# Editing a minibinder against ribosome-binding factor A

The target was ribosome-binding factor A: MLKGCHRAVKLERNLHKEIAIIIQQRLKDPRLNEFITISEVKLSLDLSYAKIFVTFLKEKNKKKIKLMLFVLQRSSSYIRSILNKNIYLRIVPKLFFIHDVSFLNGIFISKLIDKNMPS

The starting minibinder: ESLRERFERLLAEYRRLVEEARKAGKATRETYASLDQLETAAGFKMNEGDLRESIHMAEFVIRELRAILAQ

Structure prediction before any mutation:
């Protein structure tokens, strides 16, 4: 149990570092030129997927943020192929990129619930 | 069933699970953020690769939330 938690935490840190480098240096889509910061990496218990929480330091336009998230998620297979070369894992987890809106999360989420659950 | 239809079915299922999790006090900001990402993807014109990726994302967040609800 404790050794498993230790390895998951170590893998989360390694993924955080490596994915940040890949986003900065290897993704060439001009829509991803903004400063993208990874705030957190959370692995599933079986290590089959990872949630990658991102922020956009200089972007305020919600449509642009949604577009950047879509493009980033579209790049996940390419990112995984690079990780497979760089990380000592048999299987690289699948990546799910999520916009981290920690400060406004409560307000934003409440509006989402009202829209998405009318019936 | 087309890929778009499969994605829409999975998104509808995830919406229901999120509501169930909310009522059970088990929905987190991550739960709602995952829903928002899937809803965002639904708003874009998706080619076959995009749809397969979105289906994959939907399947794993559904599995995750079902496990939480089963606790």
């Amino acid at each position: 149990m404790l050794k498993g938690c230790h390895r998951a935490v170590k893998l989360e840190r390694n993924l955080h570092k490596e994915i940040a480098i890949i986003i900065q240096q290897r993704l060439k889509d001009p829509r991803l030129n903004e400063f993208i910061t990874i705030s957190e990496v959370k692995l599933s218990l079986d290590l089959s997927y990872a949630k990658i929480f991102v922020t956009f330091l200089k972007e305020k336009n919600k449509k642009k943020i949604k577009l950047m998230l879509f493009v980033l998620q579209r790049s996940s297979s390419y990112i995984r192929s690079i990780l497979n070369k760089n990380i000592y894992l048999r299987i690289v987890p699948k990546l799910f990129f999520i916009h981290d809106v920690s400060f406004l999360n409560g307000i934003f989420i409440s509006k989402l619930i009202d829209k998405n659950m009318p019936s | 069933e087309s890929l778009r239809e499969r994605f829409e079915r999975l998104l509808a299922e995830y919406r229901r699970l999120v509501e169930e999790a909310r009522k059970a006090g088990k929905a987190t900001r991550e739960t709602y953020a995952s829903l928002d990402q899937l809803e965002t993807a639904a708003g874009f014109k998706m080619n076959e690769g995009d749809l397969r990726e979105s289906i994959h994302m939907a399947e794993f967040v559904i599995r995750e939330l079902r496990a939480i609800l089963a606790q």

Every structure and outcome here is a model's prediction, plausible but never checked by experiment.

## The loop and helix 2

The first design carried F44S and was predicted to perform far worse than the starting binder, which served as the reference until something beat it. In the binder's loop, Phe44 had rested against the target's Lys66, Leu67 and Phe70. With serine there, the model could not place the binder reliably. A small polar side chain presumably left this mostly greasy patch uncovered.

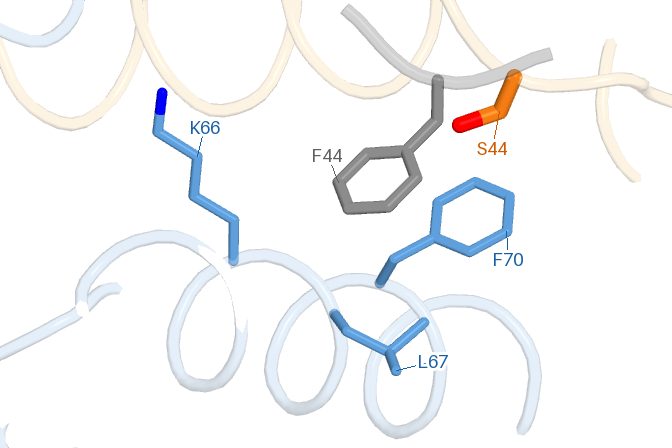
F44S beside target Lys66, Leu67 and Phe70, with the old side chain in gray, the new one in orange and target residues in blue. Only one of the repeated predictions is pictured each time, with dashes for its possible hydrogen bonds; only those that persist from model to model count as bonds in the text.

Next came R29I+Y32W, computed to be a roughly neutral change. On binder helix 2, Ile29 settled against target Val101, where arginine had only grazed the surface, while Trp32 lost the tyrosine's contacts with target Ile109 and Ile113. Gain and loss may have cancelled.

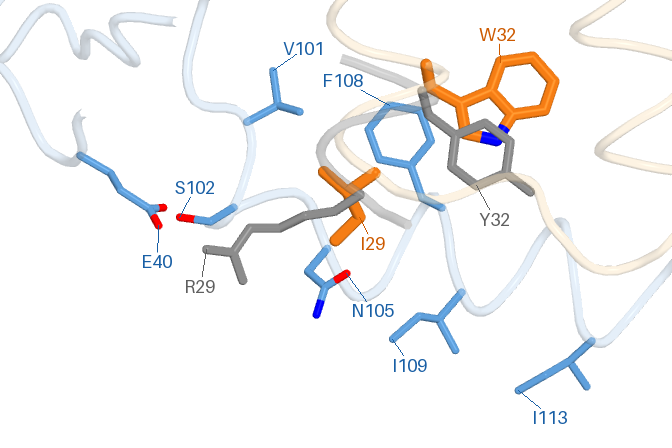
R29I+Y32W near target Val101, Ile109 and Ile113.

Per the model, R29P+E39Q probably lowered affinity sharply. Binder Glu39 had touched target Asn116 and Arg29 had made little contact, yet no trustworthy complex emerged. Proline may have disrupted helix 2, since it cannot donate a backbone hydrogen bond, but the edits were not tested apart.

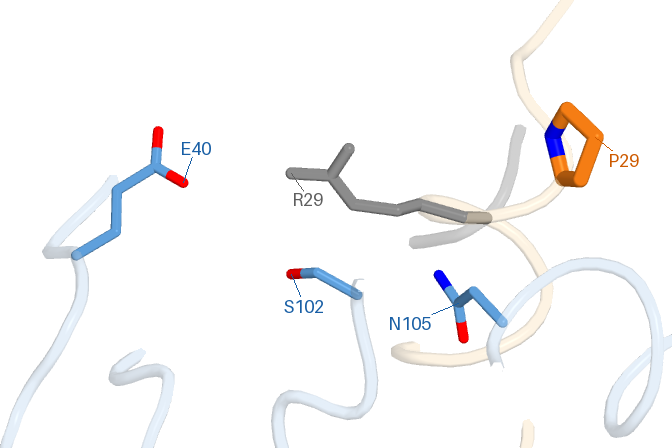
R29P laid onto the earlier design's pose, near target Glu40, Ser102 and Asn105.

## Helix 3 and the target's strands

The F60L variant was predicted to perform on par with the reference. On binder helix 3, Phe60 had touched target Tyr49 and Phe96. Leucine kept only Tyr49, while binder Gln37 picked up target Leu69. A smaller hydrophobic side chain apparently sufficed.

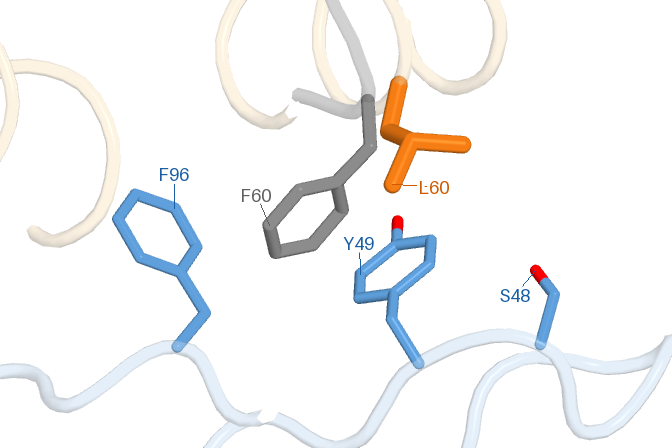
F60L beside target Tyr49 and Phe96.

The prediction for E53H+H56E was a better binder, and it became the reference. Both helix 3 positions had only skimmed the target. Now His53 leaned on target Arg74 and hydrogen-bonded to Ser77, while Glu56 formed a salt bridge with target Lys94. Farther away, binder Asp36 paired with target Lys115. Matching acids to lysines plausibly helped, though neither edit can take the credit alone.

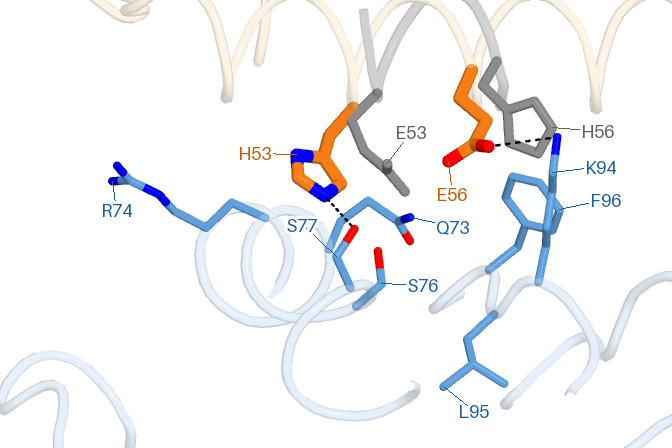
E53H+H56E among target Arg74, Ser77 and Lys94.

## Around target Lys66 and Phe70

According to the model, F44R probably cut affinity heavily. Arginine in the binder's loop still reached target Phe70 but lost Leu67, and the bridge from binder Asp36 to target Lys115 disappeared. Its charged tip seemed a poor substitute for a ring on a nonpolar surface.

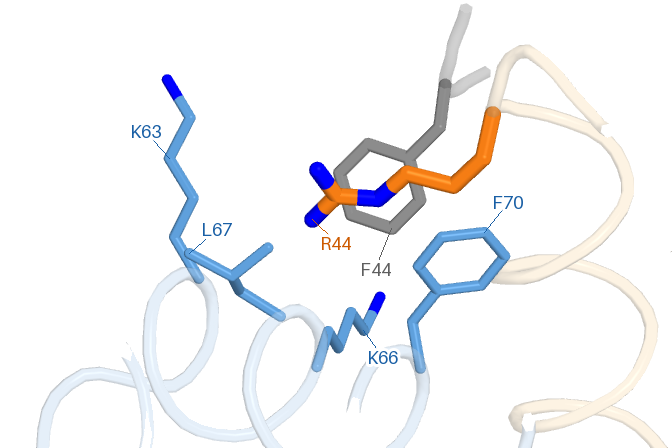
F44R beside target Leu67 and Phe70.

The T40Y variant fared far worse than the reference in the prediction. Binder Thr40 had touched target Lys66, and tyrosine added Leu67 and Phe70. Elsewhere, though, binder Arg22 left target Met117 and binder Asp36 lost target Lys115. The bulky ring may have crowded the patch already occupied by binder Phe44, so extra contacts did not mean a better fit.

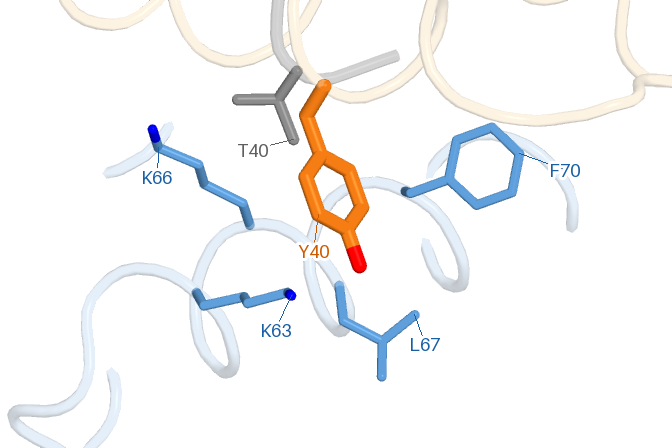
T40Y facing target Lys66, Leu67 and Phe70.

For D36L+D50N, the computed verdict was a far worse binder. Binder Asp36 had bridged to target Lys66 and Lys115, and binder Asp50 had bridged to target Arg74 while touching Phe70. Leu36 lay against target Leu112 and Ile113, and Asn50 hardly reached its former partners. Removing both charges likely cost more than the new packing returned.

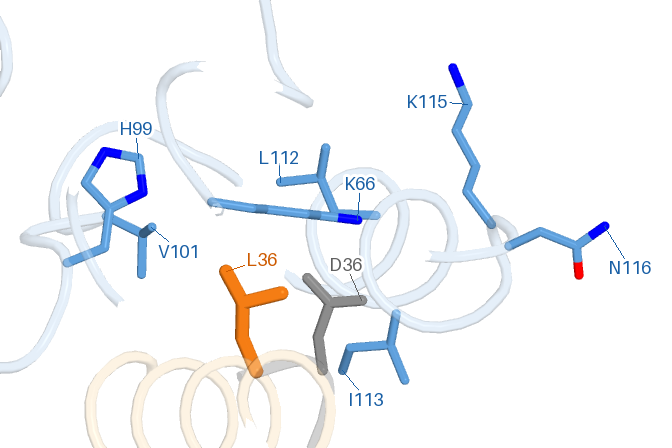
D36L among target Lys66, Leu112, Ile113 and Lys115.

Per the model, E19Q+D36R probably lowered affinity. On binder helix 1, Gln19 gained contact with target Met117 and a hydrogen bond to the backbone of Pro118. Binder Arg36, however, lost the aspartate's salt bridges and its contact with target Leu112. Like the previous design, this suggested that the neighboring lysines favor an acid at binder position 36.

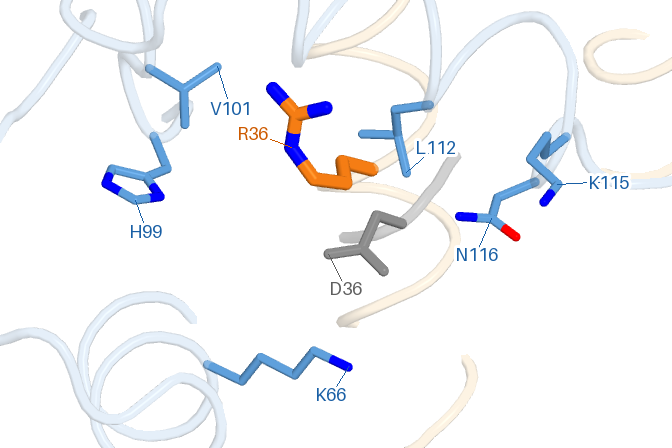
D36R near target Lys66, Leu112 and Lys115.

Against the target, H53F was predicted to match the reference. Binder residue 53 traded target Arg74 and the Ser77 hydrogen bond for contact with Gln73, and the binder's pose shifted. That hydrogen bond appeared dispensable, but with nothing gained, histidine stayed.

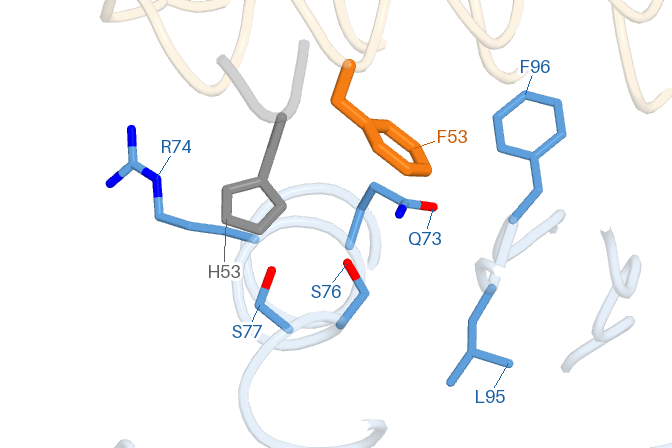
H53F beside target Gln73, Arg74 and Ser77.

A41T came out as a better binder in the model and was carried forward. Alanine and threonine at this helix 2 position both touched target Phe70, and binder Gln37 gained packing against target Phe97. The slightly larger side chain may have fitted more snugly, though the contacts do not settle the reason.

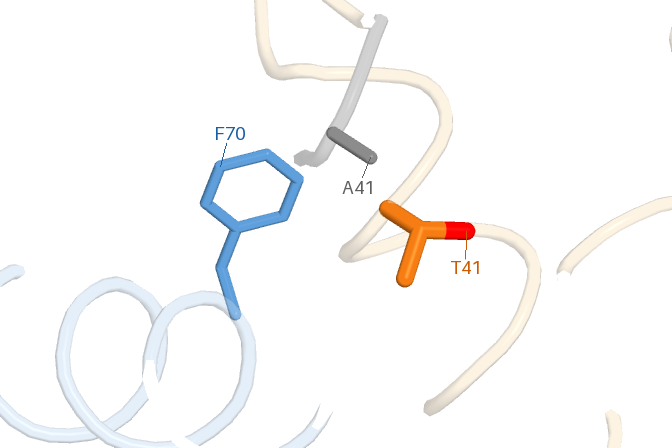
A41T against target Phe70.

Tried on this new reference, F44R probably reduced affinity steeply, per the model. Binder Arg44 kept target Leu67 and Phe70 this time but lost Lys66. Merely reaching the patch was apparently not enough without a flat, uncharged ring to cover it.

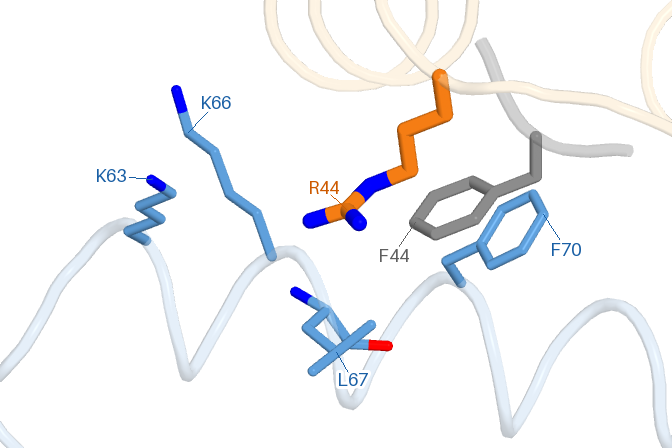
F44R with target Lys66, Leu67 and Phe70.

## Helix 2 at the target's strands, and the loop

The E30D+M46V variant was predicted to perform worse than the reference. Binder Asp30 kept the glutamate's salt bridges to target Lys42 and Lys51, and Val46 in the loop still touched target Phe70. With so much preserved, the contacts explain little, although binder Arg29 now sat near target Lys42, a possible source of repulsion.

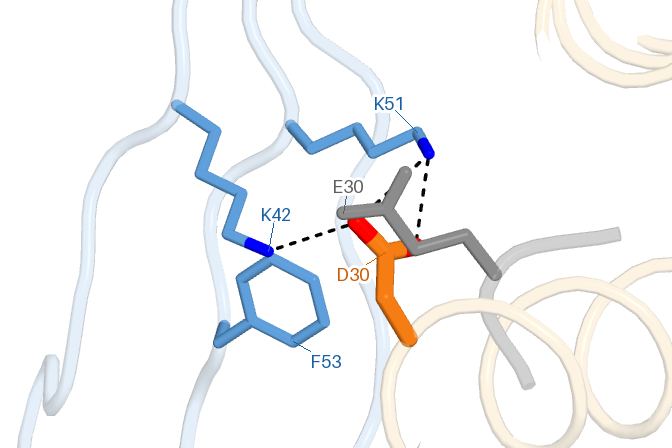
E30D beside target Lys42, Lys51 and Phe53.

The forecast for E30R+S34N was a far worse binder, and the model found no dependable way to dock it. Binder Ser34 had made only glancing contact, so the likelier cause was Arg30, which put a positive charge where glutamate had paired with target Lys42 and Lys51.

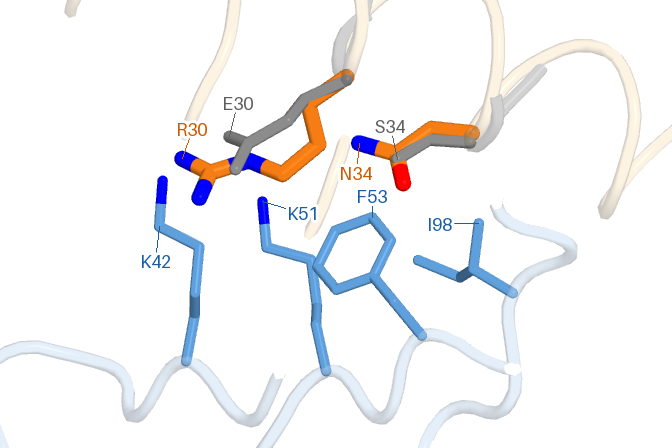
E30R+S34N laid onto the earlier design's pose, near target Lys42, Lys51, Phe53 and Ile98.

By the model's estimate, F44T probably weakened binding greatly. Threonine held no lasting contact with the target, and binder Met46 and Asp50 both came away from target Phe70. The Phe44 ring may therefore have helped seat its neighbors as well.

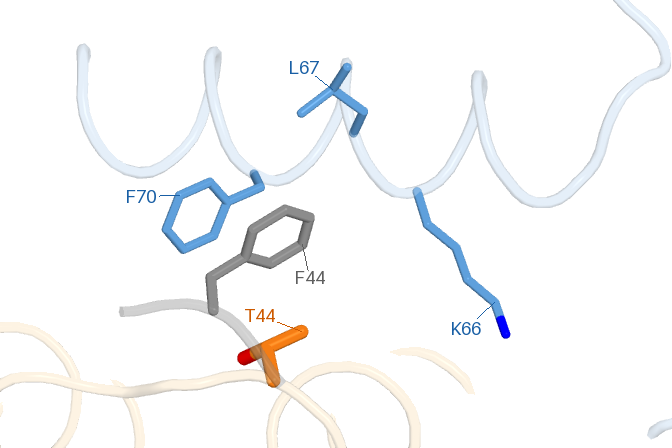
F44T near target Lys66, Leu67 and Phe70.

The Q37A variant was predicted to outperform the reference, and replaced it. Binder Gln37 had hydrogen-bonded to the backbone of target Phe97. Alanine gave that up and nestled against Ile98, while binder Thr40 gained target Leu69 and binder Glu30 no longer sat close to the like-charged target Glu40. A small side chain may have let helix 2 settle more comfortably, outweighing the lost bond.

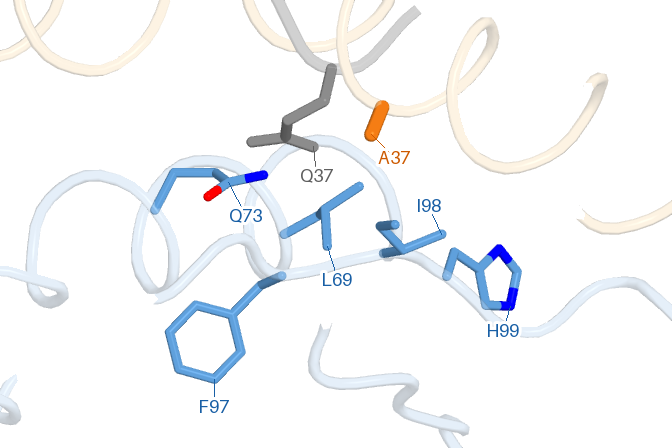
Q37A among target Leu69, Phe97 and Ile98.

## Around target Phe96

E56D+V61F was computed to be a better binder and became the reference. Binder Asp56 preserved the salt bridge to target Lys94. Binder Val61 had made no consistent contact, whereas Phe61 reached target Lys51, Phe96 and Ile98. That added packing across the strands is the more obvious explanation, though the edits were only tested together.

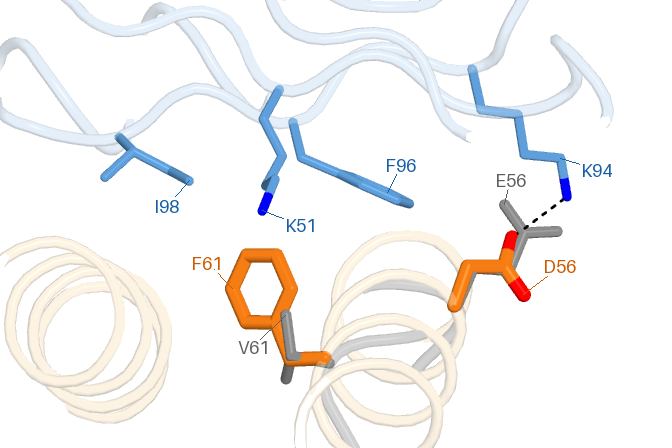
E56D+V61F with target Lys51, Lys94, Phe96 and Ile98.

## Helix 2 and the target's helices

Per the model, Y32V+T41W probably lowered affinity by a wide margin. Binder Tyr32 had by now come to rest on target Phe108 and Leu112, and valine kept only Phe108. Binder Trp41 reached target Gln73 as well as Phe70, but binder Thr40 lost target Leu69 and binder Met46 lost Phe70. Too little bulk at one site, too much at the other, or both could be responsible.

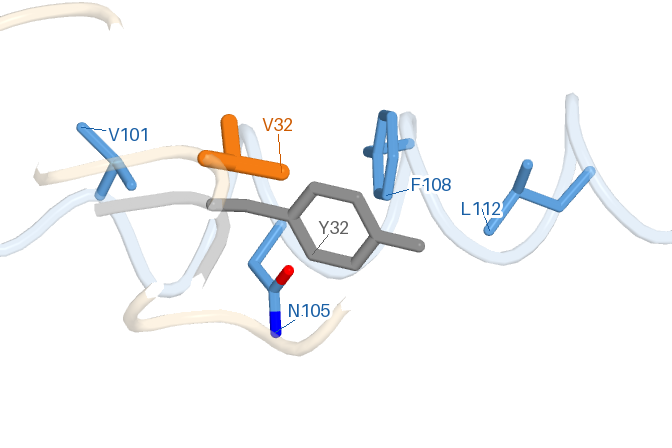
Y32V beside target Phe108 and Leu112.

The E19D+E39K variant was predicted to perform about as well as the reference, which stayed in place. Binder residue 19 had no stable contact before or after, and Glu39 had only brushed target Lys115. Even a charge reversal seemed to matter little at this fringe.

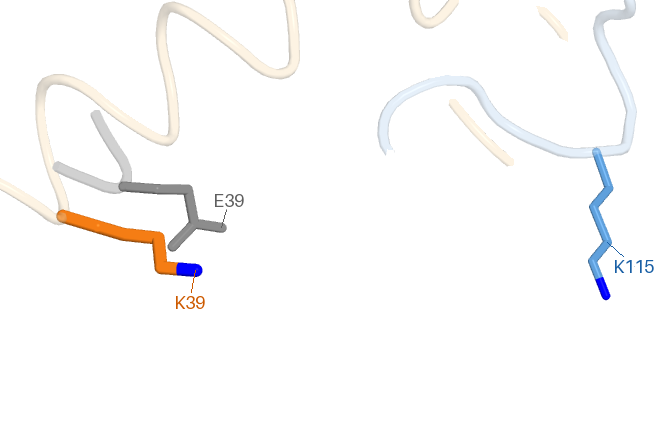
E39K near target Lys115.

## The whole interface

The best design was the one produced by E56D+V61F. It differed from the start by Q37A+A41T+E53H+H56D+V61F and was predicted to be a far better binder, with a confidently modelled interface.

Its sequence: ESLRERFERLLAEYRRLVEEARKAGKATRETYASLDALETTAGFKMNEGDLRHSIDMAEFFIRELRAILAQ

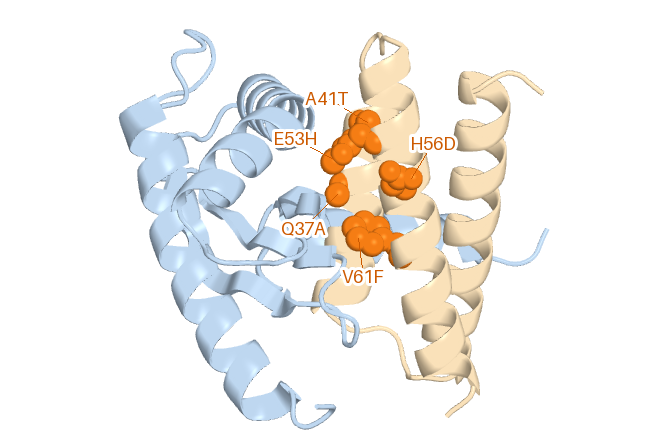
The final complex, with the target in pale blue, the binder in pale orange and side chains that differ from the start as orange spheres.

The predictions favored a binder that covered two hydrophobic patches. At target Leu67 and Phe70, they called for Phe44, supported by Met46 and modestly sized threonines at 40 and 41. At target Phe96 and Ile98, they favored a small Ala37 alongside Met57, Phe60 and Phe61, with leucine tolerated at 60. Nearby, binder position 53 accepted histidine or phenylalanine.

Around those patches, the model preferred acids facing the target's positive charges: binder Glu30 at Lys42 and Lys51, Asp50 at Arg74, Asp or Glu56 at Lys94, and Glu64 at Lys51. Binder Asp36 also looked worth keeping, although its bridges were absent from the final complex.

The clearest things to avoid in the binder were small polar or positively charged residues at 44 and a bulky ring at 40. On the weaker evidence of paired edits, the predictions also disfavored proline at 29, arginine at 30 or 36, valine at 32 and tryptophan at 41.